# Mutating a minibinder against a JAB domain-containing protein

The target is a JAB domain-containing protein from Adhaeribacter: MNKKINTVREIRLQYRSRITREAPVITTSEEAYQVLKNYYDPDYLGIREEIIILYLNNANKVLGVYRGFSGGMTATVVDIRLILAVALKGLSTGIIISHNHPSGSLTASEADKKLTHQLKKAGELFGIKVLDHVIVSPQGTFLSFADEGLL

The starting binder is a 67-residue minibinder: DDDDDEEIDELIEVIKAFLKKFGFDDIDDEFVENMKRRIKANRKLYAAMVSLLQEFAGFDFDADDDQ

Structure prediction before any mutation:
Amino acid sequence: MNKKINTVREIRLQYRSRITREAPVITTSEEAYQVLKNYYDPDYLGIREEIIILYLNNANKVLGVYRGFSGGMTATVVDIRLILAVALKGLSTGIIISHNHPSGSLTASEADKKLTHQLKKAGELFGIKVLDHVIVSPQGTFLSFADEGLL
Amino acid sequence: DDDDDEEIDELIEVIKAFLKKFGFDDIDDEFVENMKRRIKANRKLYAAMVSLLQEFAGFDFDADDDQ
């Protein structure tokens, strides 16, 4: 299997975006999904879990994307301190966290819910809101925690 | 008040220390000024930020330990 040519490190540092008209504004879960799906590798959506995080400003404009966690939504894989450090460094006020379920299931696990609530609680102290958690399937469907009242 | 300015400067240093733990050593003056403006504009979060950042600054290995 060929390695990704570009390093994960480069992706992790792309929160420094130019302020451009191309930066998306997210007002709905569908819009969040349309942005997020561009950052998942379609070859791996059915194979392994990846975690992708969008960082937004007060106008819900995407300032950056962080793609640095691989594996399940657990405290061992997801470092809430790093997520918040990235948000502070980028001067973000909003976060959308996402991960994919290779099986195609759109059911939020208890681990998904627990980590989301922990991130939400910690972010509030920094003035950083968790706007949504989106679960992505290989079939082009998604579940939004915000839509389902799971936030 | 000079005491408020000193507290804000102290908080900025705690934020820098927190960011440094994750490899963000390149903190310029623009970031510092923006963060000071954010703190001043949102006084409701001041006490919460101080408490949280002090916990993170001293709590490098065991964030869940609430003994």

The site centers on two helical stretches of the target. One carries Arg81, Leu82, Leu84, Ala85, Val86, Leu88 and Lys89, and leads into a loop containing Leu91 and Ser92. The other carries Gln118, Lys121, Ala122, Leu125 and Phe126. All structures and binding outcomes here are computed by a model, and none is measured.

Each design mutates the best design so far. At first that is the starting binder, which the model cannot place confidently on the target.

## Design 1: Leu19→Tyr + Phe24→Val + Leu52→Phe + Phe56→Met

This variant is predicted to behave as a poorer binder than the start. The mutations reshape hydrophobic side chains in the binder's first helix, the following loop and the third helix. Neither version has a reliable pose, so contacts cannot explain the decline, and the starting sequence stays.

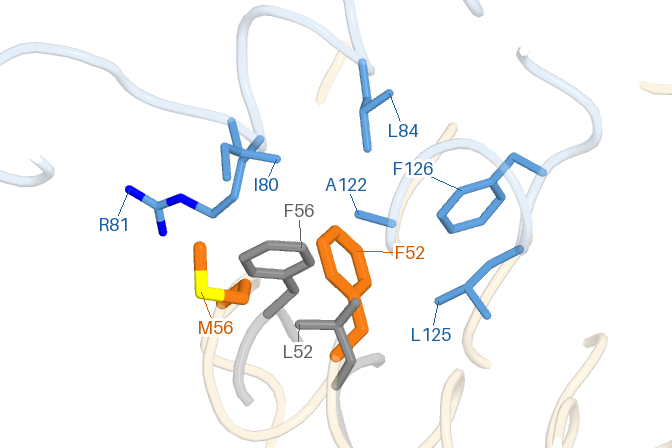
Leu52→Phe and Phe56→Met near target Arg81, Leu84, Leu125 and Phe126, with the old binder laid onto the new pose, old side chains gray, new ones orange and target residues blue. Throughout, dashed lines are the polar contacts of just the one model drawn; the text counts only contacts that most of the models share.

## Design 2: Phe22→Gly + Phe24→Gln + Ile27→Glu + Arg38→Glu

Together, these mutations weaken predicted binding to the target. The binder gives up three hydrophobic side chains and reverses a positive charge, making an acidic sequence more acidic still. Either could be costly, but the pose remains uncertain and no cause can be assigned.

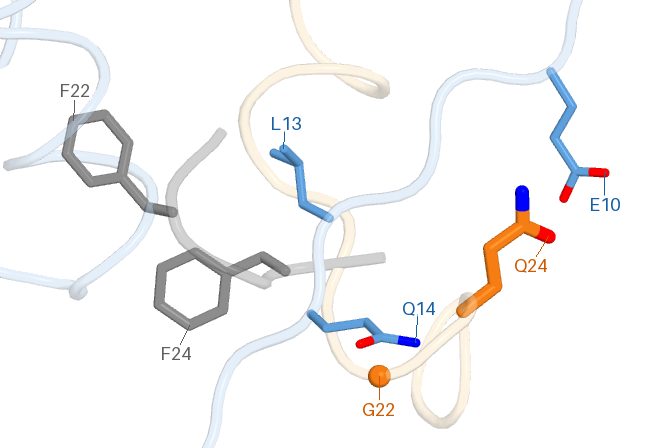
Phe22→Gly and Phe24→Gln near target Glu10, Leu13 and Gln14, with the old binder overlaid on the new pose.

## Design 3: Met35→Gln

The model flags Met35→Gln as probably looser than the start. Glutamine puts a polar amide in the binder's second helix while keeping about the same length. Methionine's hydrophobicity may therefore matter, though without a dependable pose it is unclear whether it serves the fold or the interface.

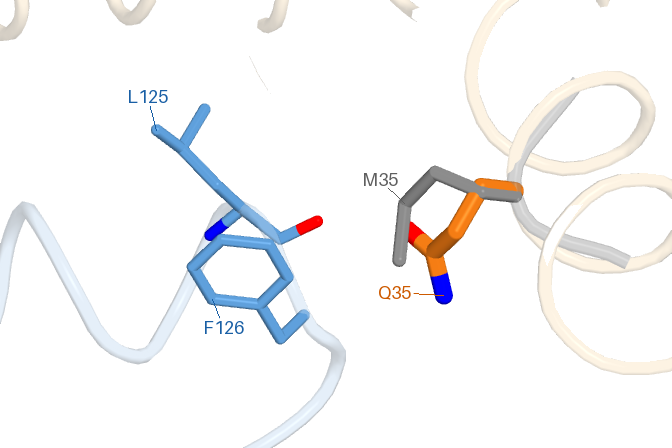
Met35→Gln near target Leu125 and Phe126, with the old binder overlaid on the new pose.

## Design 4: Met49→Asn + Phe59→Gly

This variant behaves as a greatly improved binder in the model. A confident pose appears, in which binder Asn49, in the third helix, rests against target Leu125, and Gly59, in the next loop, just grazes target Arg81.

Asparagine offers a short side chain capable of hydrogen bonding, while glycine removes bulk and lets a loop turn more freely. Either could help the binder settle, and their effects cannot be separated. Both are carried forward.

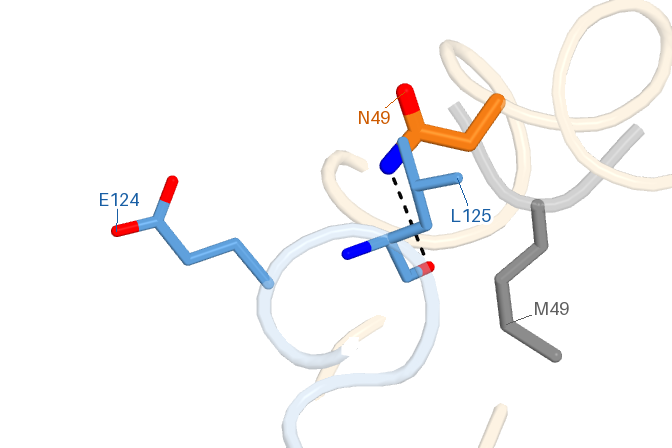
Met49→Asn beside target Glu124 and Leu125.

## Design 5: Tyr46→Asp + Asp65→Asn

This pair sharply weakens predicted binding. Tyr46, in the binder's third helix, lies against target Phe126 and hydrogen-bonds to its backbone, whereas the short, charged aspartate holds no steady contact. Binder position 65 is unengaged before and after.

Some contacts form elsewhere, but binder Arg38 loses its own bond to target Phe126, and binder Asn49 leaves target Leu125. Losing the tyrosine is the likelier cause, and neither mutation is kept.

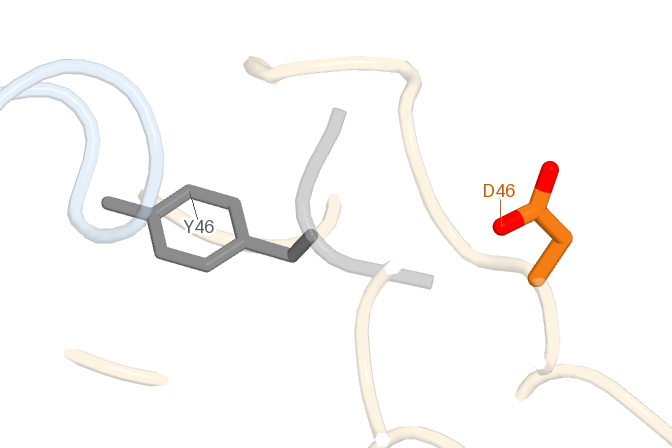
Tyr46→Asp, with the old binder overlaid on the new pose and no target residue near enough to draw.

## Design 6: Met35→Asn + Leu52→Asn

The prediction flags this pair as probably much looser than the best design so far. Local contacts hardly change: binder position 35 still brushes target Leu88 and Leu91, and position 52 still meets target Leu125. Farther away, binder Leu19 and Phe31 lose their packing against target Lys89 and Leu91, respectively. Polar amides plausibly make poor partners for these target leucines, and asparagine may also destabilize the binder's helices.

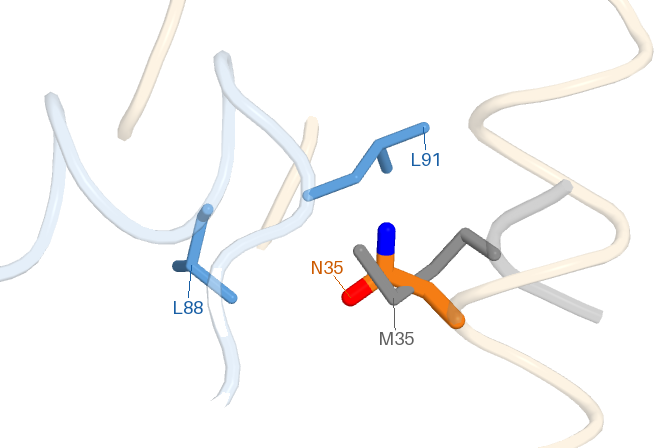
Met35→Asn beside target Leu88 and Leu91.

## Design 7: Phe61→Thr

Variant Phe61→Thr is predicted to bind about as well as the best design so far. The ring, in the binder's fourth helix, covers target Ala122 and Leu125, while threonine only skims target Arg81. Binder Met35 gains packing against target Leu88, so the ring may be dispensable or its loss offset. With no clear gain, Phe61 stays.

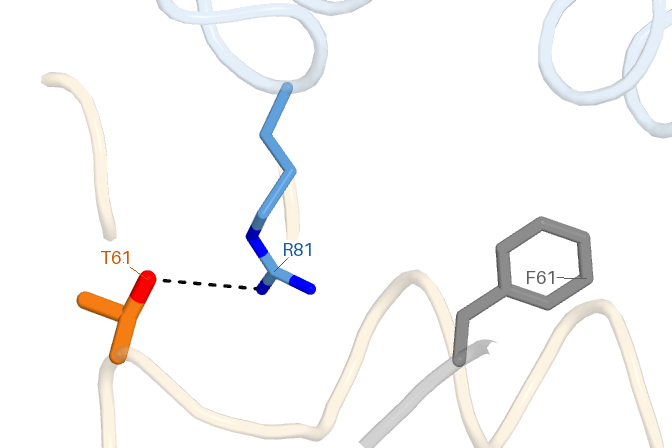
Phe61→Thr near target Arg81, with the old binder overlaid on the new pose.

## Design 8: Lys21→Trp + Asp26→Ala

These mutations greatly weaken modelled binding. Beforehand, binder Lys21 sits near the like-charged target Arg81, and binder Asp26 lightly touches target Lys89. Removing a repulsion looks helpful, yet the pose becomes uncertain. Tryptophan may be too bulky, or the loop aspartate may matter more than its light contact suggests.

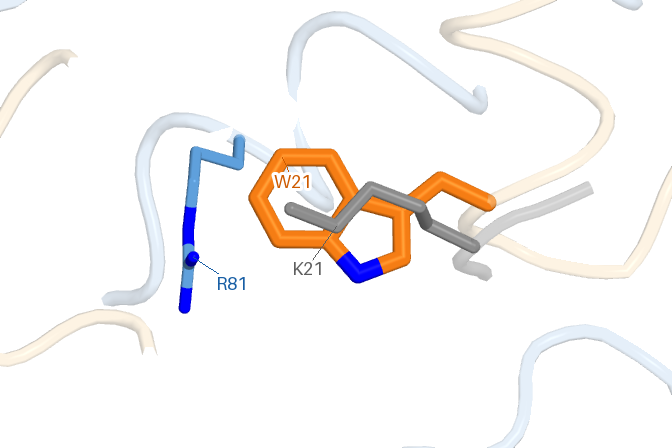
Lys21→Trp beside target Arg81.

## Design 9: Leu19→Ile + Phe31→Leu

The model marks this pair as probably looser than the best design so far. Binder position 19 shifts from target Ala85 and Lys89 to Leu88, while binder position 31 keeps target Lys89 and Leu91 but loses Leu88. New contacts, including binder Phe18 against target Phe126, do not make up the difference. Both replacements are hydrophobic, which suggests that shape matters here too.

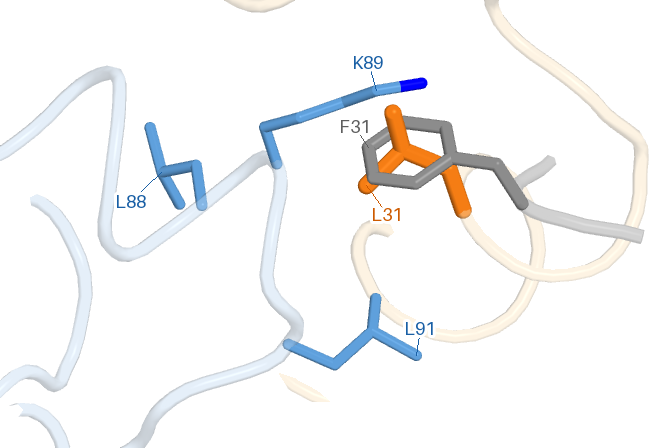
Phe31→Leu beside target Leu88, Lys89 and Leu91.

## Design 10: Phe24→Asn + Arg38→Lys + Tyr46→Glu + Asn49→Asp

This variant is modelled as a severely compromised binder, with no reliable placement. In the best design so far, binder Phe24 covers target Ala85, Val86 and Lys89, and binder Arg38 hydrogen-bonds to the target backbone at Ser92 and Phe126. Binder Tyr46 and Asn49 meet target Phe126 and Leu125, respectively.

Lysine cannot reproduce arginine's broad array of hydrogen-bond donors, and the other replacements bring polar or charged groups to largely nonpolar surfaces. Any of them could contribute.

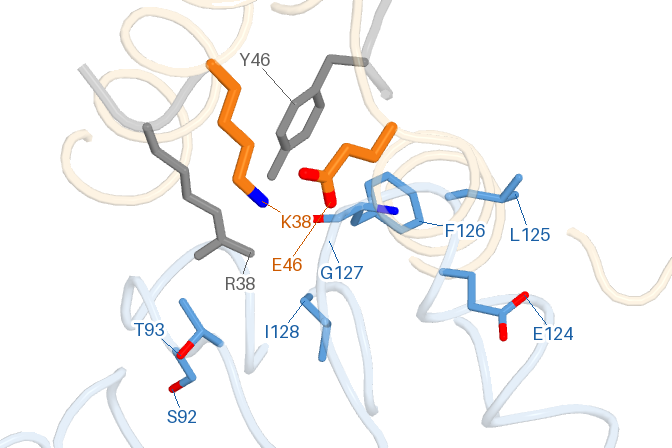
Arg38→Lys and Tyr46→Glu laid onto the earlier pose, near target Ser92, Leu125 and Phe126.

## Design 11: Phe24→Leu + Phe31→Tyr + Asp65→Leu + Gln67→Asn

This combination strengthens predicted binding. Binder Leu24 retains the contacts with target Ala85, Val86 and Lys89, so a ring seems unnecessary there. Binder Tyr31 keeps the packing against target Leu88, Lys89 and Leu91 and adds a hydrogen bond to the Leu88 backbone. Near the binder's end, Leu65 brushes target Gln118, and position 67 remains unengaged.

Binder Phe18 and Ile27 also gain contacts with target Phe126 and Lys89, respectively. Adding a hydroxyl without sacrificing packing is an appealing explanation, but it is not tested alone. All four mutations are carried forward.

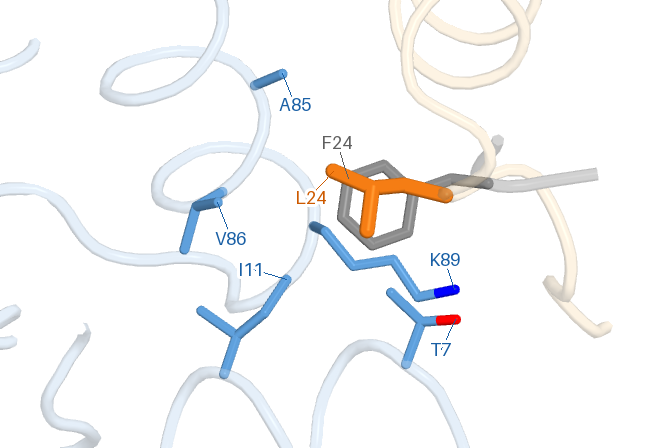
Phe24→Leu among target Ile11, Ala85, Val86 and Lys89.

## Design 12: Leu24→Glu

Leu24→Glu is flagged in the prediction as probably far looser than the best design so far. Leucine sits against target Ala85, Val86 and Lys89, and with glutamate the binder cannot be placed confidently. Although the lysine might seem to invite a salt bridge, this loop position apparently needs nonpolar packing, where burying a carboxylate would be costly.

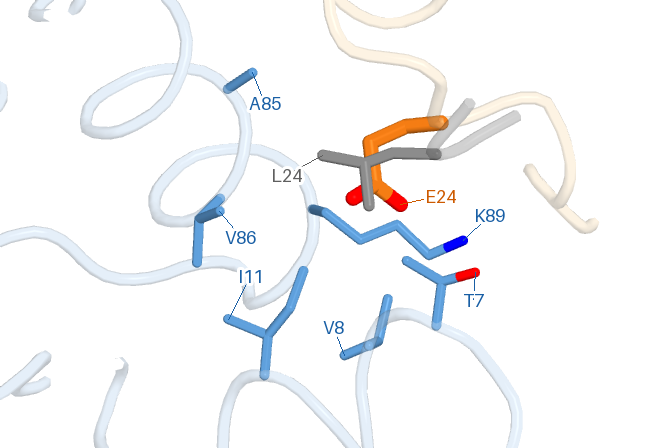
Leu24→Glu laid onto the earlier pose, near target Ala85, Val86 and Lys89.

## Design 13: Phe22→Arg + Ile27→Met + Tyr31→Trp + Leu65→Ile

In the model, this variant behaves much like the best design so far. Binder Arg22 keeps packing against target Arg81 and Leu82, but loses Ala85 and brings a like charge near Arg81. Binder Trp31 hydrogen-bonds to the backbone of target Leu88 and Lys89, while its packing narrows to Leu91.

Binder Met27 still meets target Lys89, Ile65 reaches target Ile80 and Gln118, and binder Phe56 gains a backbone hydrogen bond to target Arg81. Gains and losses may cancel, and the set is not adopted.

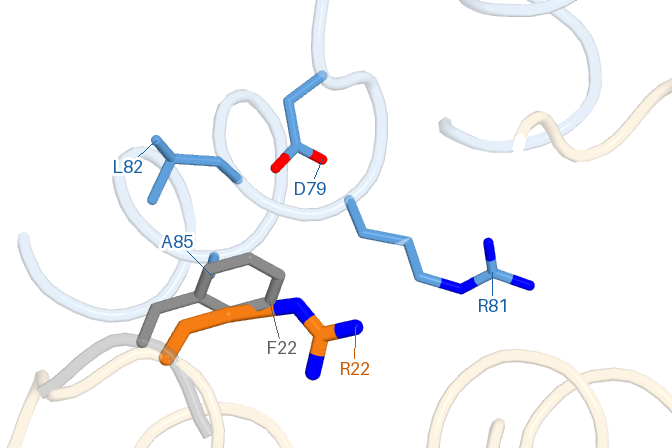
Phe22→Arg near target Asp79, Arg81, Leu82 and Ala85.

## Design 14: Asn34→Gly

Asn34→Gly in the binder's second helix strengthens predicted binding. Asparagine leans on target Leu91, which glycine scarcely reaches. Binder Arg38 now packs against that leucine, and binder Leu45 gains target Leu125 and Phe126. Binder Lys21 no longer sits close to target Arg81, although the contacts that Phe18 and Ile27 gain in design 11 disappear.

Glycine usually costs helix stability, but here removing a side chain may let its neighbors fit better. The mutation is carried forward.

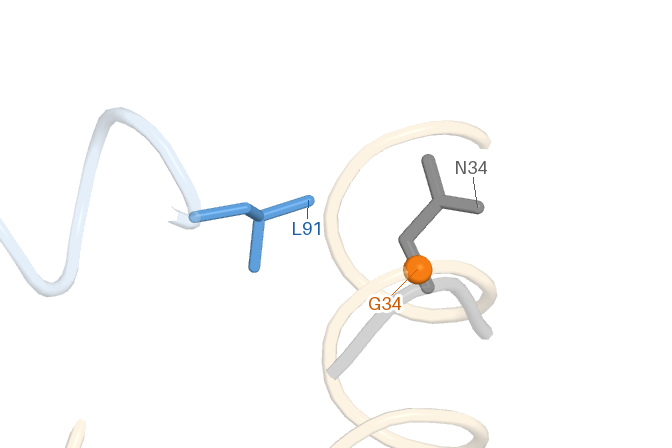
Asn34→Gly beside target Leu91.

## Design 15: Phe22→Leu + Arg38→Tyr

The model flags this pair as probably much looser than the best design so far. Binder Arg38 hydrogen-bonds to the target backbone at Leu91, Ser92 and Phe126. Tyrosine lies against target Leu88, Leu91 and Ser92 but preserves only the Ser92 bond, breaking that link between the two halves of the site. Binder Leu22 meanwhile loses target Ala85, and binder Leu24, Leu53 and Leu65 also shed contacts. Either mutation could be responsible.

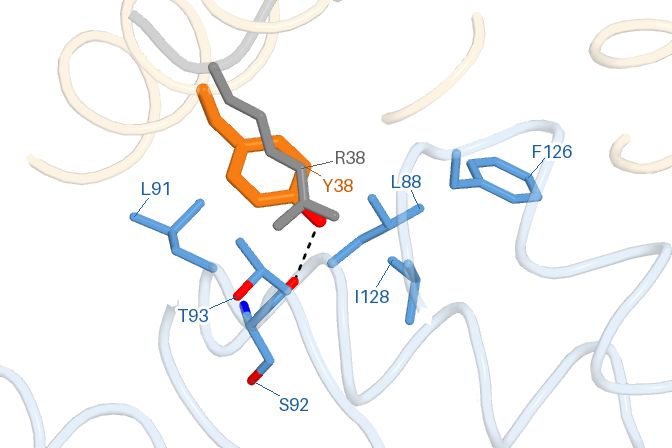
Arg38→Tyr near target Leu88, Leu91, Ser92 and Phe126, with the old binder overlaid on the new pose.

## Design 16: Phe22→Arg + Gly34→Arg + Phe56→Tyr + Asp66→Tyr

This variant is predicted to be a much poorer binder, and its pose is unresolved. Binder Phe22 and Phe56 both previously pack against target Arg81, while binder Asp66 has no steady partner. Arg22 is tolerated in design 13, albeit in different company. Suspicion therefore leans toward a bulky Arg34 beside target Leu91, or a Tyr56 hydroxyl near target Leu84, though neither is isolated.

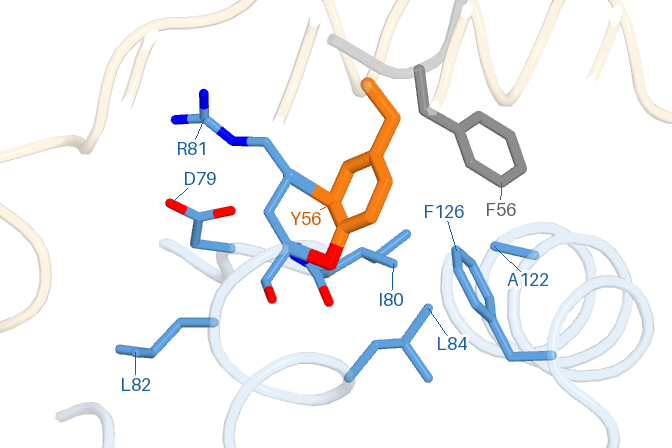
Phe56→Tyr near target Arg81, Leu84, Ala122 and Phe126.

## Design 17: Ala47→Lys + Leu53→Ala

These mutations in the binder's third helix greatly weaken computed binding and leave no dependable pose. Ala47 has no steady target contact, whereas Leu53 spans target Leu88 and Phe126. Alanine probably leaves a gap between those hydrophobic residues, although the added lysine may also contribute.

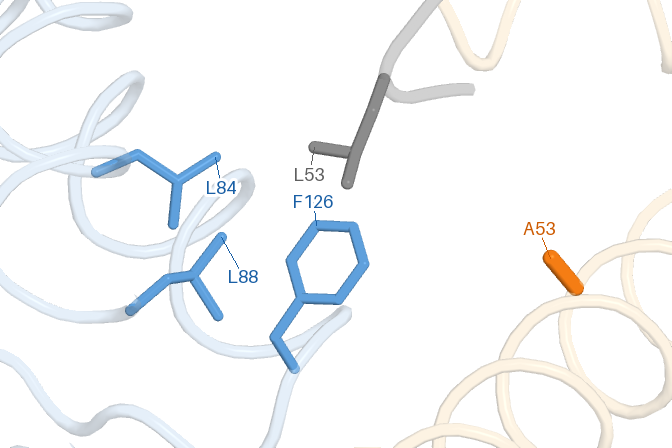
Leu53→Ala laid onto the earlier pose, near target Leu84, Leu88 and Phe126.

## Design 18: Arg43→Pro + Asp62→Ser

The prediction marks this pair as probably far looser than the best design so far. Little changes directly: binder position 43 has no steady target contact either way, and position 62 loses only a glancing touch on target Gln118.

Elsewhere, binder Met35 leaves target Leu88 and binder Arg38 releases target Leu91, despite new packing by binder Leu53 and Phe56. Proline lacks the backbone hydrogen-bond donor used in helices, so it may distort the third helix and shift the interface.

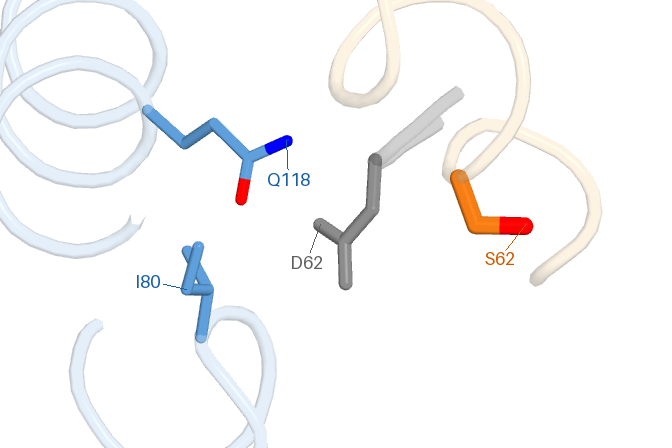
Asp62→Ser near target Ile80 and Gln118.

## Design 19: Phe22→Leu

Variant Phe22→Leu behaves as a badly compromised binder in the model. Leucine still meets target Arg81, Leu82 and Ala85, but binder Leu24 loses target Lys89, and binder Phe56 loses its backbone hydrogen bond to target Arg81.

This mutation alone could thus account for much of the decline in design 15. Since arginine is tolerated in design 13, the position may favor a long side chain with a flat end over hydrophobicity as such, unless the accompanying mutations compensate there.

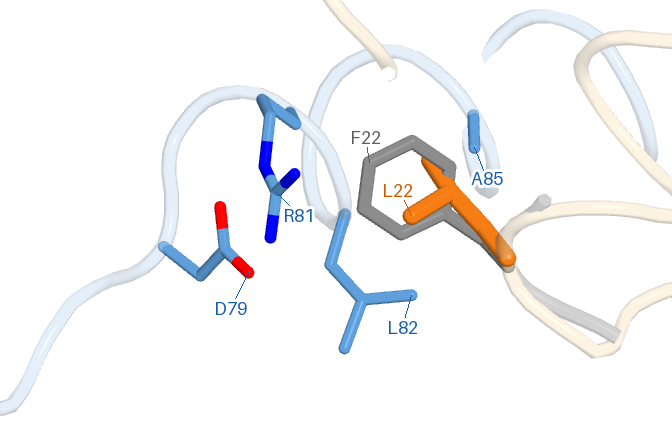
Phe22→Leu near target Asp79, Arg81, Leu82 and Ala85.

## The resulting binder

Design 14 is the best overall, with a confident interface and far better predicted binding than the start. It carries Phe24→Leu + Phe31→Tyr + Asn34→Gly + Met49→Asn + Phe59→Gly + Asp65→Leu + Gln67→Asn.

Its sequence is: DDDDDEEIDELIEVIKAFLKKFGLDDIDDEYVEGMKRRIKANRKLYAANVSLLQEFAGGDFDADLDN

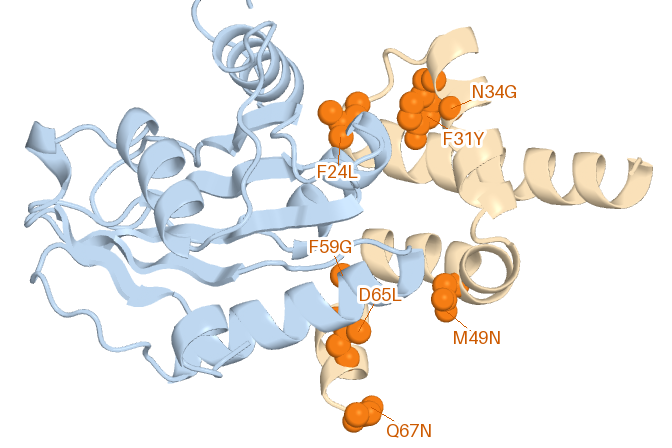
The final complex, with the target pale blue, the binder pale orange and side chains that differ from the start as orange spheres.

## What this target wants from a binder

The predictions favor hydrophobic coverage of the target helix from Arg81 to Lys89, supplied by binder Phe18, Leu19, Phe22, Leu24, Met35, Leu53 and Phe56. Single mutations give the clearest guidance: phenylalanine over leucine at 22, leucine over glutamate at 24, and glycine over asparagine at 34.

They also favor side chains that combine packing with hydrogen bonds to the target backbone. Binder Tyr31 does this at target Leu88, binder Tyr46 at target Phe126, and binder Asn49 at target Leu125, while binder Arg38 ties together target Leu91, Ser92 and Phe126. Binder Asp26 adds a salt bridge to target Arg12. Support for these choices comes from combined mutations, so individual contributions are less certain. Binder position 61 appears more forgiving.

The predictions argue against polar replacements at binder positions 24 and 35. More tentatively, they disfavor shrinking Leu53, replacing Arg38, putting an acid at 46, adding bulk at 34 or introducing proline into the third helix.